Notebook on an 88-residue minibinder against an archaeal nucleotidyltransferase domain

The target is a polymerase beta nucleotidyltransferase domain-containing protein from unclassified Theionarchaea, and the sequence used may be one domain of it. Proteins of this family typically transfer a nucleotide onto a substrate.

Target sequence: MYGSLPHFLGALLCSYHENVFNTLRLMSSGVEMDIHDIVKALNPFEAVHSIMWFGSSVRGEATEDSDIDICIIEEPGYTLKLKEKLRIIRELPEKVDVSFFHDLPLNIRQEVLQEGEIIYTKGNYYVYTLIKETDFEMVKYRRMQEEYHKEVMKRVKKRLATRR

The site has two faces of opposite charge. One is acidic, with Asp65 and Asp67 in a loop, Glu94 in another loop and Asp97 in a strand. The other is a helical stretch rich in positive charge, with Lys83, Lys85, Arg87 and Arg90, and Lys81 in the loop just before it. Leu82, Leu86 and Ile89 add greasy surface among those charges.

The binder is a small helical protein, and its starting form is the first parent sequence.

Starting binder: MLTREQIRRRLARARRRLILAVRVLIEAVDDGDDDEDIEEIIEALADALQSYADYREAAGLPPLPEDMSLSQLKALANRAQAELEAEQ

Helix 1 of the binder places Arg9, Arg10, Arg13, Arg16 and Arg17 along the target's acidic side, then Leu20, Arg23 and Val24 over its Leu82 and Leu86 region. The binder's Asp33, Asp37, Glu40 and Asp47 form salt bridges with the target's lysines and arginines, while Ala44 rests on Leu86 and Arg90. Each candidate below alters the parent sequence, which is replaced only when a candidate is predicted to bind better. All structures and outcomes here are computed, not measured: the effect of each change is read from how favorably a structure prediction model judges the interface.

The first candidate puts phenylalanine in place of Met1 and histidine in place of Arg9. Met1, in the loop before helix 1, uses its backbone to hydrogen-bond target Asp65, and Arg9 forms a salt bridge with target Asp69. The predicted effect is neutral, and the parent sequence stays. Phe1 and His9 keep only slight contact, with target Asp65 and Asp67 respectively. Elsewhere, Arg13 loses its salt bridge with target Asp97 and Asp37 gains one with Arg87. The other arginines of helix 1 may supply enough positive charge to cover the loss at position 9.

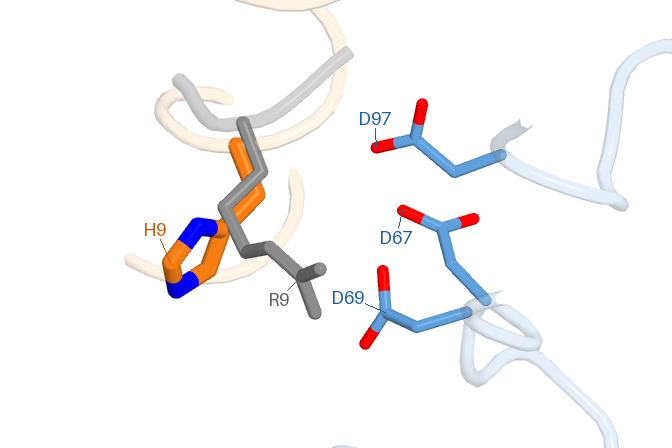
Close-up of histidine in place of Arg9, with the old side chain gray, the new one orange, and target Asp67, Asp69 and Asp97 blue. Throughout, dashed lines are the polar contacts of just the one model drawn; a bond that most other predictions lack is treated as absent in the text.

The next candidate carries glutamate in place of Arg10 and glutamate in place of Asp30. Arg10 pairs with target Asp67 and hydrogen-bonds the backbone of Asp65; Asp30, late in helix 1, has no steady contact. This pair is predicted to bind far worse, and the model no longer places the binder with confidence. A likely reason is charge: Glu10 puts a negative group where the target is already negative. The change at position 30 keeps its charge and is the milder one, but the two are not separated. The parent sequence is unchanged.

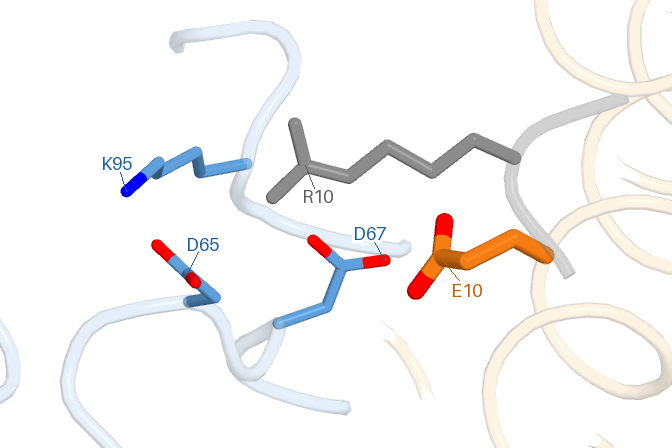
Close-up of glutamate in place of Arg10, with target Asp65, Asp67 and Lys95.

On helix 2, another candidate has phenylalanine in place of Glu40 and arginine in place of Ile41. Glu40 forms a salt bridge with target Arg87, and Ile41 lies at the edge of Lys83. Together the changes are expected to hurt binding, so neither is kept. The binder settles into a different pose in which neither new residue holds a steady contact. Swapping an acid for a neutral ring, and adding a positive charge beside it, probably suits this lysine- and arginine-rich surface poorly.

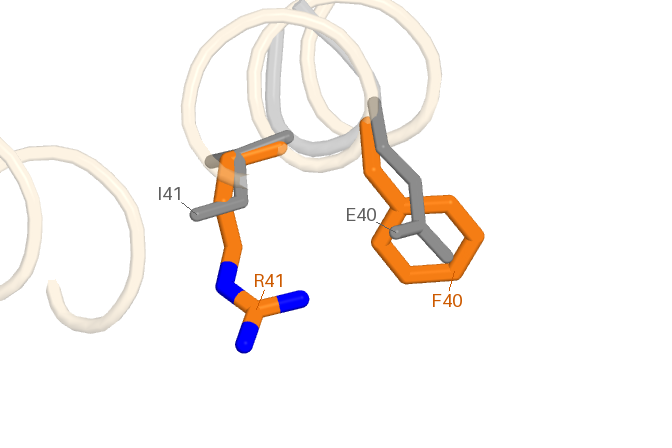
Close-up of phenylalanine in place of Glu40 and arginine in place of Ile41, the old binder laid onto the new pose, with no target residue close enough to be drawn.

Back at the start of the chain, a candidate combines phenylalanine in place of Leu2 with methionine in place of Arg9. Leu2 makes only marginal contact with target Asp65, while Arg9 has its salt bridge with Asp69. The computed effect is unfavorable, and no reliable placement remains. Methionine cannot form that salt bridge, but histidine at position 9 also loses it without a predicted penalty. The lost contact therefore does not explain the result by itself, and the share due to Phe2 is unknown. The parent sequence carries on as before.

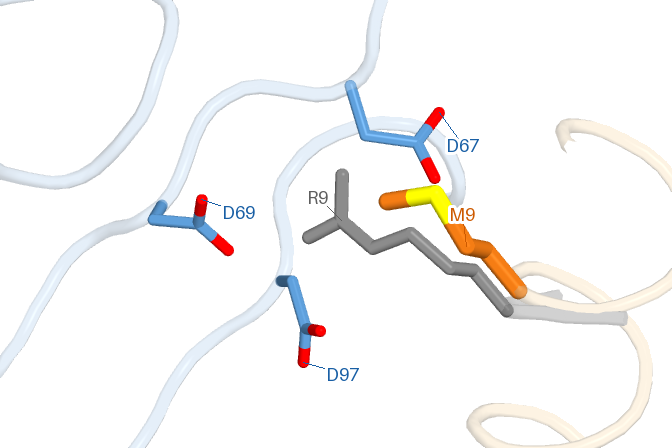
Close-up of methionine in place of Arg9, with target Asp67, Asp69 and Asp97.

A further candidate places histidine in place of Arg13 and tryptophan in place of Val24. Arg13 forms salt bridges with target Asp67 and Asp97 and hydrogen-bonds the backbone of Glu94. Val24 sits against Leu82, Lys83 and Leu86. The candidate is predicted to bind far worse, again without a trustworthy pose, and is set aside. Histidine is a weaker positive charge than arginine, and tryptophan is much bulkier than valine; either could be at fault, and this pairing cannot say which.

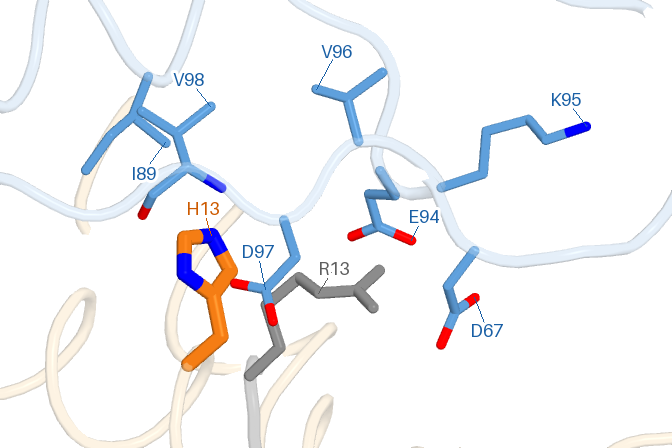
Close-up of histidine in place of Arg13, with target Asp67, Ile89, Glu94, Lys95, Val96, Asp97 and Val98.

Position 10 changes again in a candidate with leucine in place of Arg10 and alanine in place of Glu27. Arg10 still has its contacts with target Asp65 and Asp67, and Glu27 only grazes Leu82. The predicted effect is strongly negative, the binding pose is uncertain, and the parent sequence remains. Leucine has no charge to offer Asp67, which probably matters, although the change at Glu27 comes along with it.

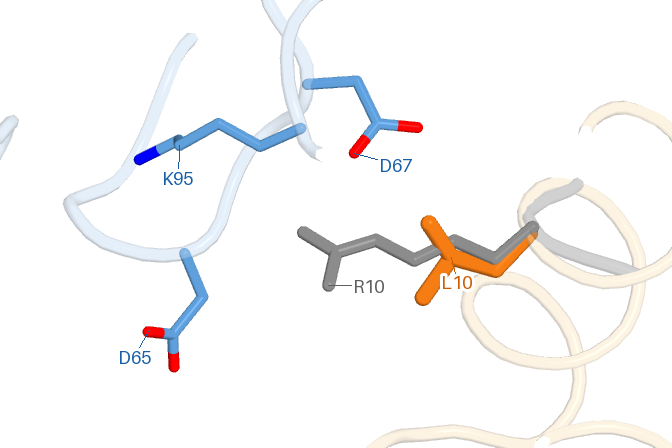
Close-up of leucine in place of Arg10, laid onto the earlier design's pose, with target Asp65, Asp67 and Lys95.

The following candidate trims helix 1 with alanine in place of Val24 and adds valine in place of Ala80 on helix 3. Val24 lies against target Leu82, Lys83 and Leu86; Ala80 touches nothing on the target. This one is predicted to bind far better, and both changes enter the parent sequence. Ala24 still rests on Leu82 and Leu86. Glu27 now hydrogen-bonds the backbone of Leu82, and Asp31 forms a salt bridge with Lys81, while Arg13 loses its bridge with Asp97 and Arg23 and Tyr55 lose contacts. The smaller side chain may allow a better fit here. Val80 makes no contact, so its part is unclear.

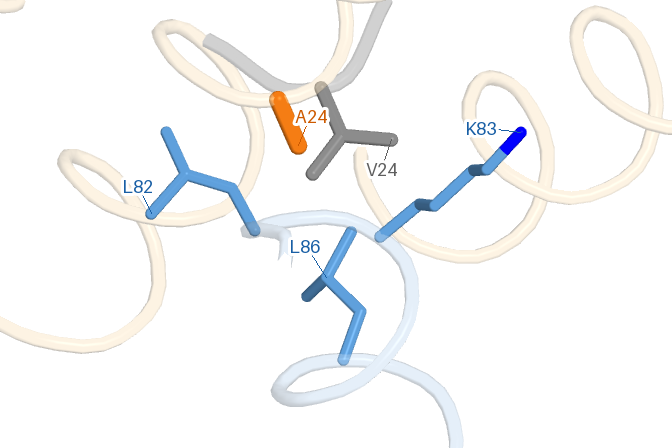
Close-up of alanine in place of Val24, with target Leu82, Lys83 and Leu86.

From this new parent, a candidate has valine in place of Ala24, restoring the original residue, and alanine in place of Glu27. Ala24 sits on target Leu82 and Leu86, and Glu27 holds the backbone of Leu82. The pair is computed to be highly unfavorable, so the parent keeps Ala24 and Glu27. Val24 regains its contact with Lys83, but Ala27 reaches nothing and Asp31 loses Lys81. Arg13 recovers its bridge with Asp97, so more contacts in one place do not guarantee a better prediction. Valine's extra bulk is a plausible cause, though not an isolated one.

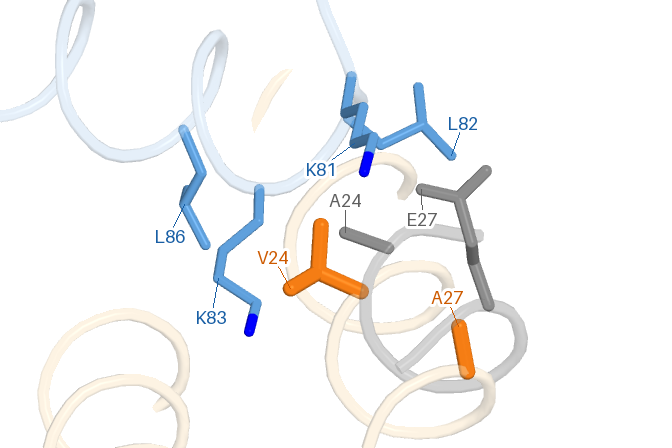
Close-up of valine in place of Ala24 and alanine in place of Glu27, with target Lys81, Leu82, Lys83 and Leu86.

Two acids change together in a candidate with valine in place of Glu27 and asparagine in place of Asp37. Glu27 holds the backbone of target Leu82, and Asp37, on helix 2, forms salt bridges with Lys83 and Arg87. The candidate is expected to hurt binding badly, with no dependable pose, and the parent sequence stands. Both replacements remove negative charge facing a positive surface, which is the likeliest reason.

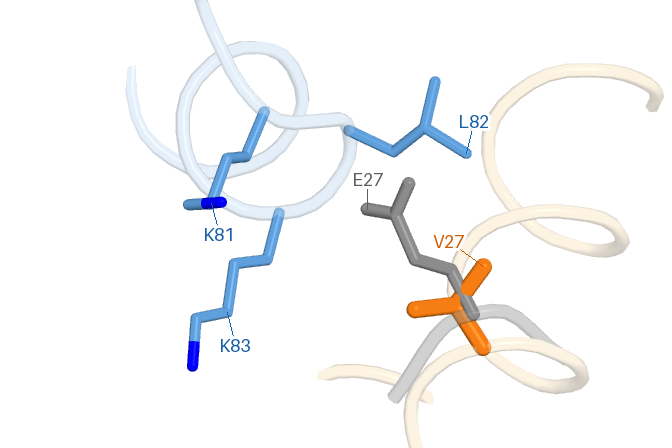
Close-up of valine in place of Glu27, with target Lys81, Leu82 and Lys83.

Next comes glutamate in place of Asp31 with methionine in place of Ala44. Asp31 pairs with target Lys81, and Ala44 rests on Leu86 and Arg90 from helix 2. The candidate is predicted to bind better, and both changes join the parent sequence. Glu31 keeps the salt bridge with Lys81, while Met44 covers Leu86, Arg87 and Arg90. Glu40 gains a bridge with Arg90 and Tyr55 contacts Glu94, although Asp47 loses Arg90 and Arg10 loses the backbone of Asp65. Methionine's longer nonpolar side chain probably covers more of the surface, but the gain belongs to the pair.

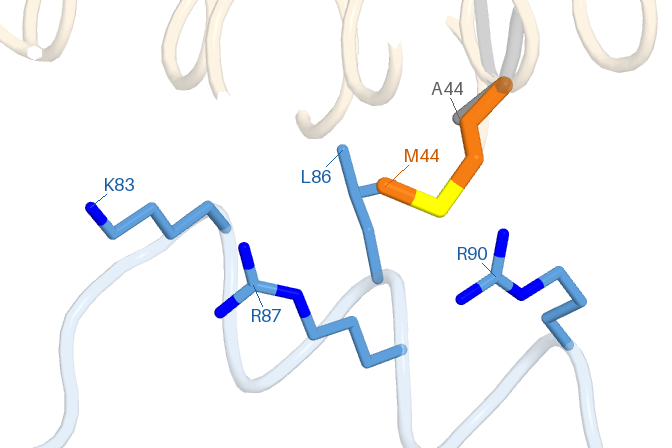
Close-up of methionine in place of Ala44, the old binder laid onto the new pose, with target Lys83, Leu86, Arg87 and Arg90.

With that parent, a candidate has methionine in place of Asp37 and lysine in place of Ser71. Asp37 bridges target Lys83 and Arg87; Ser71, on helix 3, is clear of the target. Binding is predicted to be worse, and the parent sequence does not change. Met37 still lies against Lys83 and Arg87, and Lys71 touches nothing. Contact without a negative charge seems to be a poor exchange beside two positive residues.

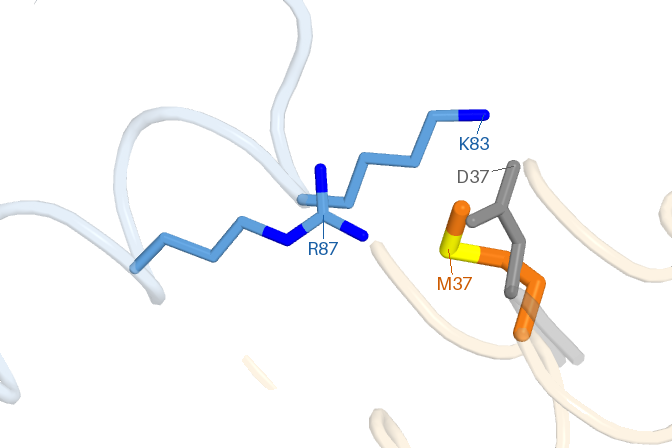
Close-up of methionine in place of Asp37, with target Lys83 and Arg87.

Another candidate has glutamine in place of Leu25 and serine in place of the binder's own Asp67, a loop residue. Neither original side chain has a steady contact with the target. The prediction hardly moves, and the changes are not kept. The new residues make no steady contact either, which fits the flat result.

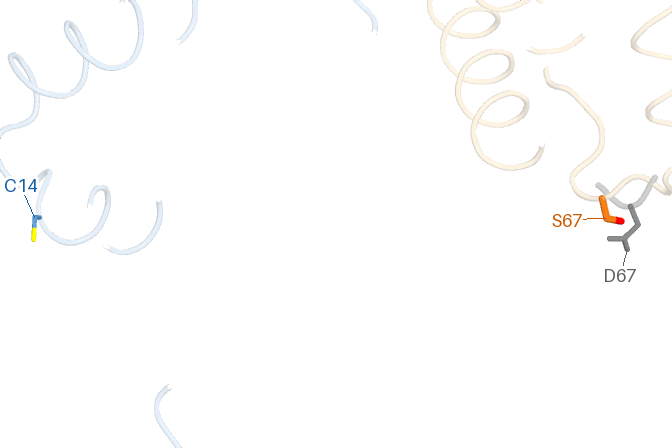
Close-up of serine in place of the binder's Asp67, with target Cys14.

Position 24 returns in a candidate with glutamate in place of Ala24 and methionine in place of Ala46. Ala24 sits on target Leu82 and Leu86, whereas Ala46 has no steady contact. The predicted effect is severely negative, the pose is lost, and the parent sequence holds. Glutamate is both larger and charged, a poor match for two leucines, though Met46 may contribute.

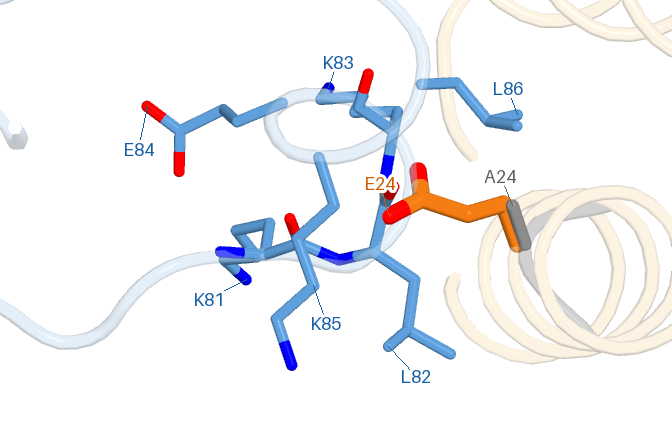
Close-up of glutamate in place of Ala24, laid onto the earlier design's pose, with target Lys81, Leu82, Lys83, Glu84, Lys85 and Leu86.

The next candidate has lysine in place of Arg13 and serine in place of Asp35. Arg13 forms salt bridges with target Asp67 and Asp97 and hydrogen-bonds the backbone of Glu94; Asp35 touches nothing steadily. Predicted binding is about level with the parent sequence, which stays. The pose shifts: Lys13 hydrogen-bonds the backbones of Glu94 and Val96 and rests on Asp97, while Arg17 loses Ile89 and Val96. Lysine keeps the positive charge, which may be why the change is tolerated.

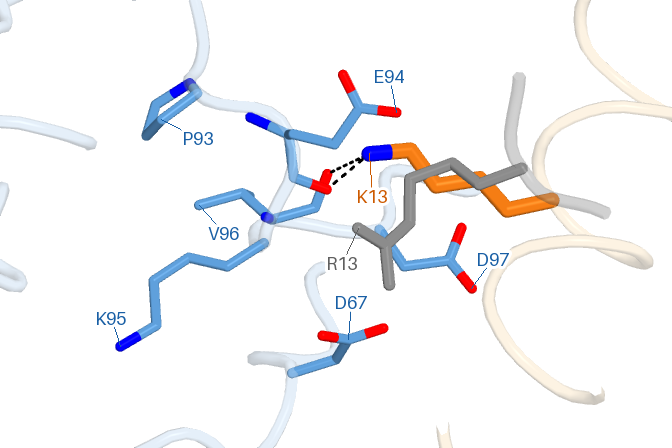
Close-up of lysine in place of Arg13, with target Asp67, Pro93, Glu94, Lys95, Val96 and Asp97.

Glu27 is changed again in a candidate with alanine in its place and methionine in place of Ile42. Glu27 holds the backbone of target Leu82, and Ile42 has no steady contact. No real change in binding is expected, and the parent sequence is retained. Ala27 and Met42 make no steady contacts, and Glu31 loses Lys81. The contacts alone do not explain why these losses cost so little.

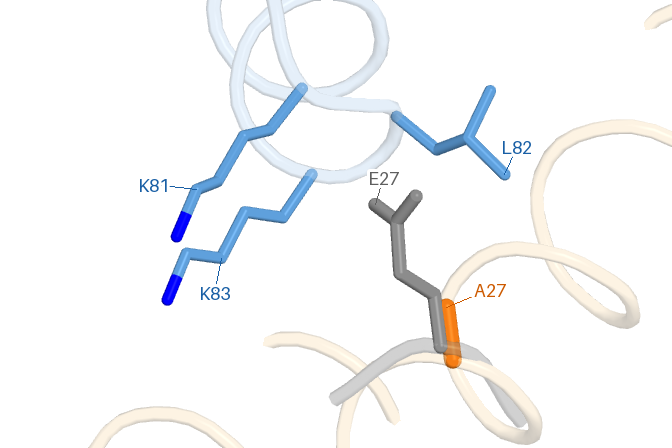
Close-up of alanine in place of Glu27, with target Lys81, Leu82 and Lys83.

One more candidate has alanine in place of Leu25 and phenylalanine in place of Leu70. Both leucines lack steady contact with the target, as do their replacements. The outcome is computed to be essentially unchanged, in keeping with positions away from the interface, and neither change is adopted.

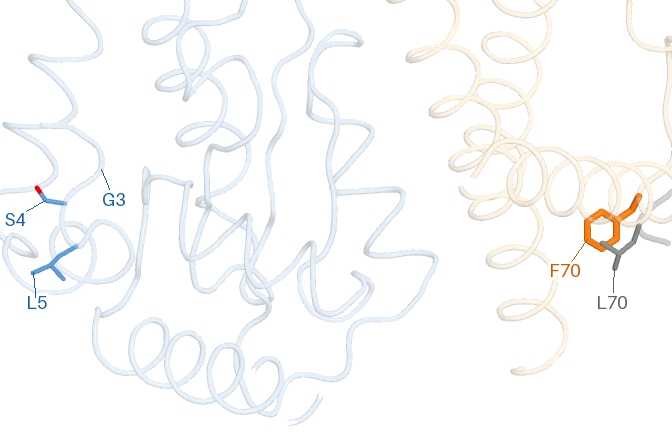
Close-up of phenylalanine in place of Leu70, with target Gly3, Ser4 and Leu5.

The best design overall is therefore the parent sequence carrying alanine in place of Val24, valine in place of Ala80, glutamate in place of Asp31 and methionine in place of Ala44. It is predicted to bind far better than the starting binder.

Final binder: MLTREQIRRRLARARRRLILAVRALIEAVDEGDDDEDIEEIIEMLADALQSYADYREAAGLPPLPEDMSLSQLKALANRVQAELEAEQ

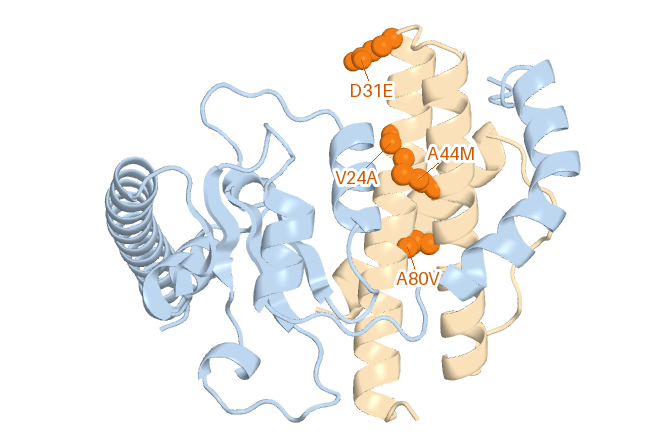
The whole final complex, with the target pale blue, the binder pale orange, and the side chains that differ from the start shown as orange spheres.

What this target wants, as far as the predictions show, is a binder whose charges mirror its two faces. Against target Asp65, Asp67, Glu94 and Asp97, they favor positive side chains on helix 1. Arg10 looks most important, since glutamate and leucine there both come with large predicted losses, each alongside another change. Position 13 accepts lysine, while histidine fails only in company with Trp24. Position 9 is more forgiving, at least of histidine.

Against target Lys81, Lys83, Arg87 and Arg90, the predictions favor acids. Asp37 is best left acidic, as asparagine and methionine both appear in weaker candidates, and Glu40 likely matters for the same reason. Position 31 can be aspartate or glutamate. Glu27 makes a good contact, yet alanine there can be tolerated.

Over target Leu82 and Leu86, position 24 favors a small nonpolar residue: alanine does best, while valine, tryptophan and glutamate all sit in far weaker candidates. Position 44 appears to have room for methionine, which reaches Leu86 and the arginines beside it. The things to avoid are negative charge facing the aspartates, lost acids facing the lysines and arginines, and bulk or charge at position 24. Changes that never touch the target, such as those at Leu25, offer little predicted gain.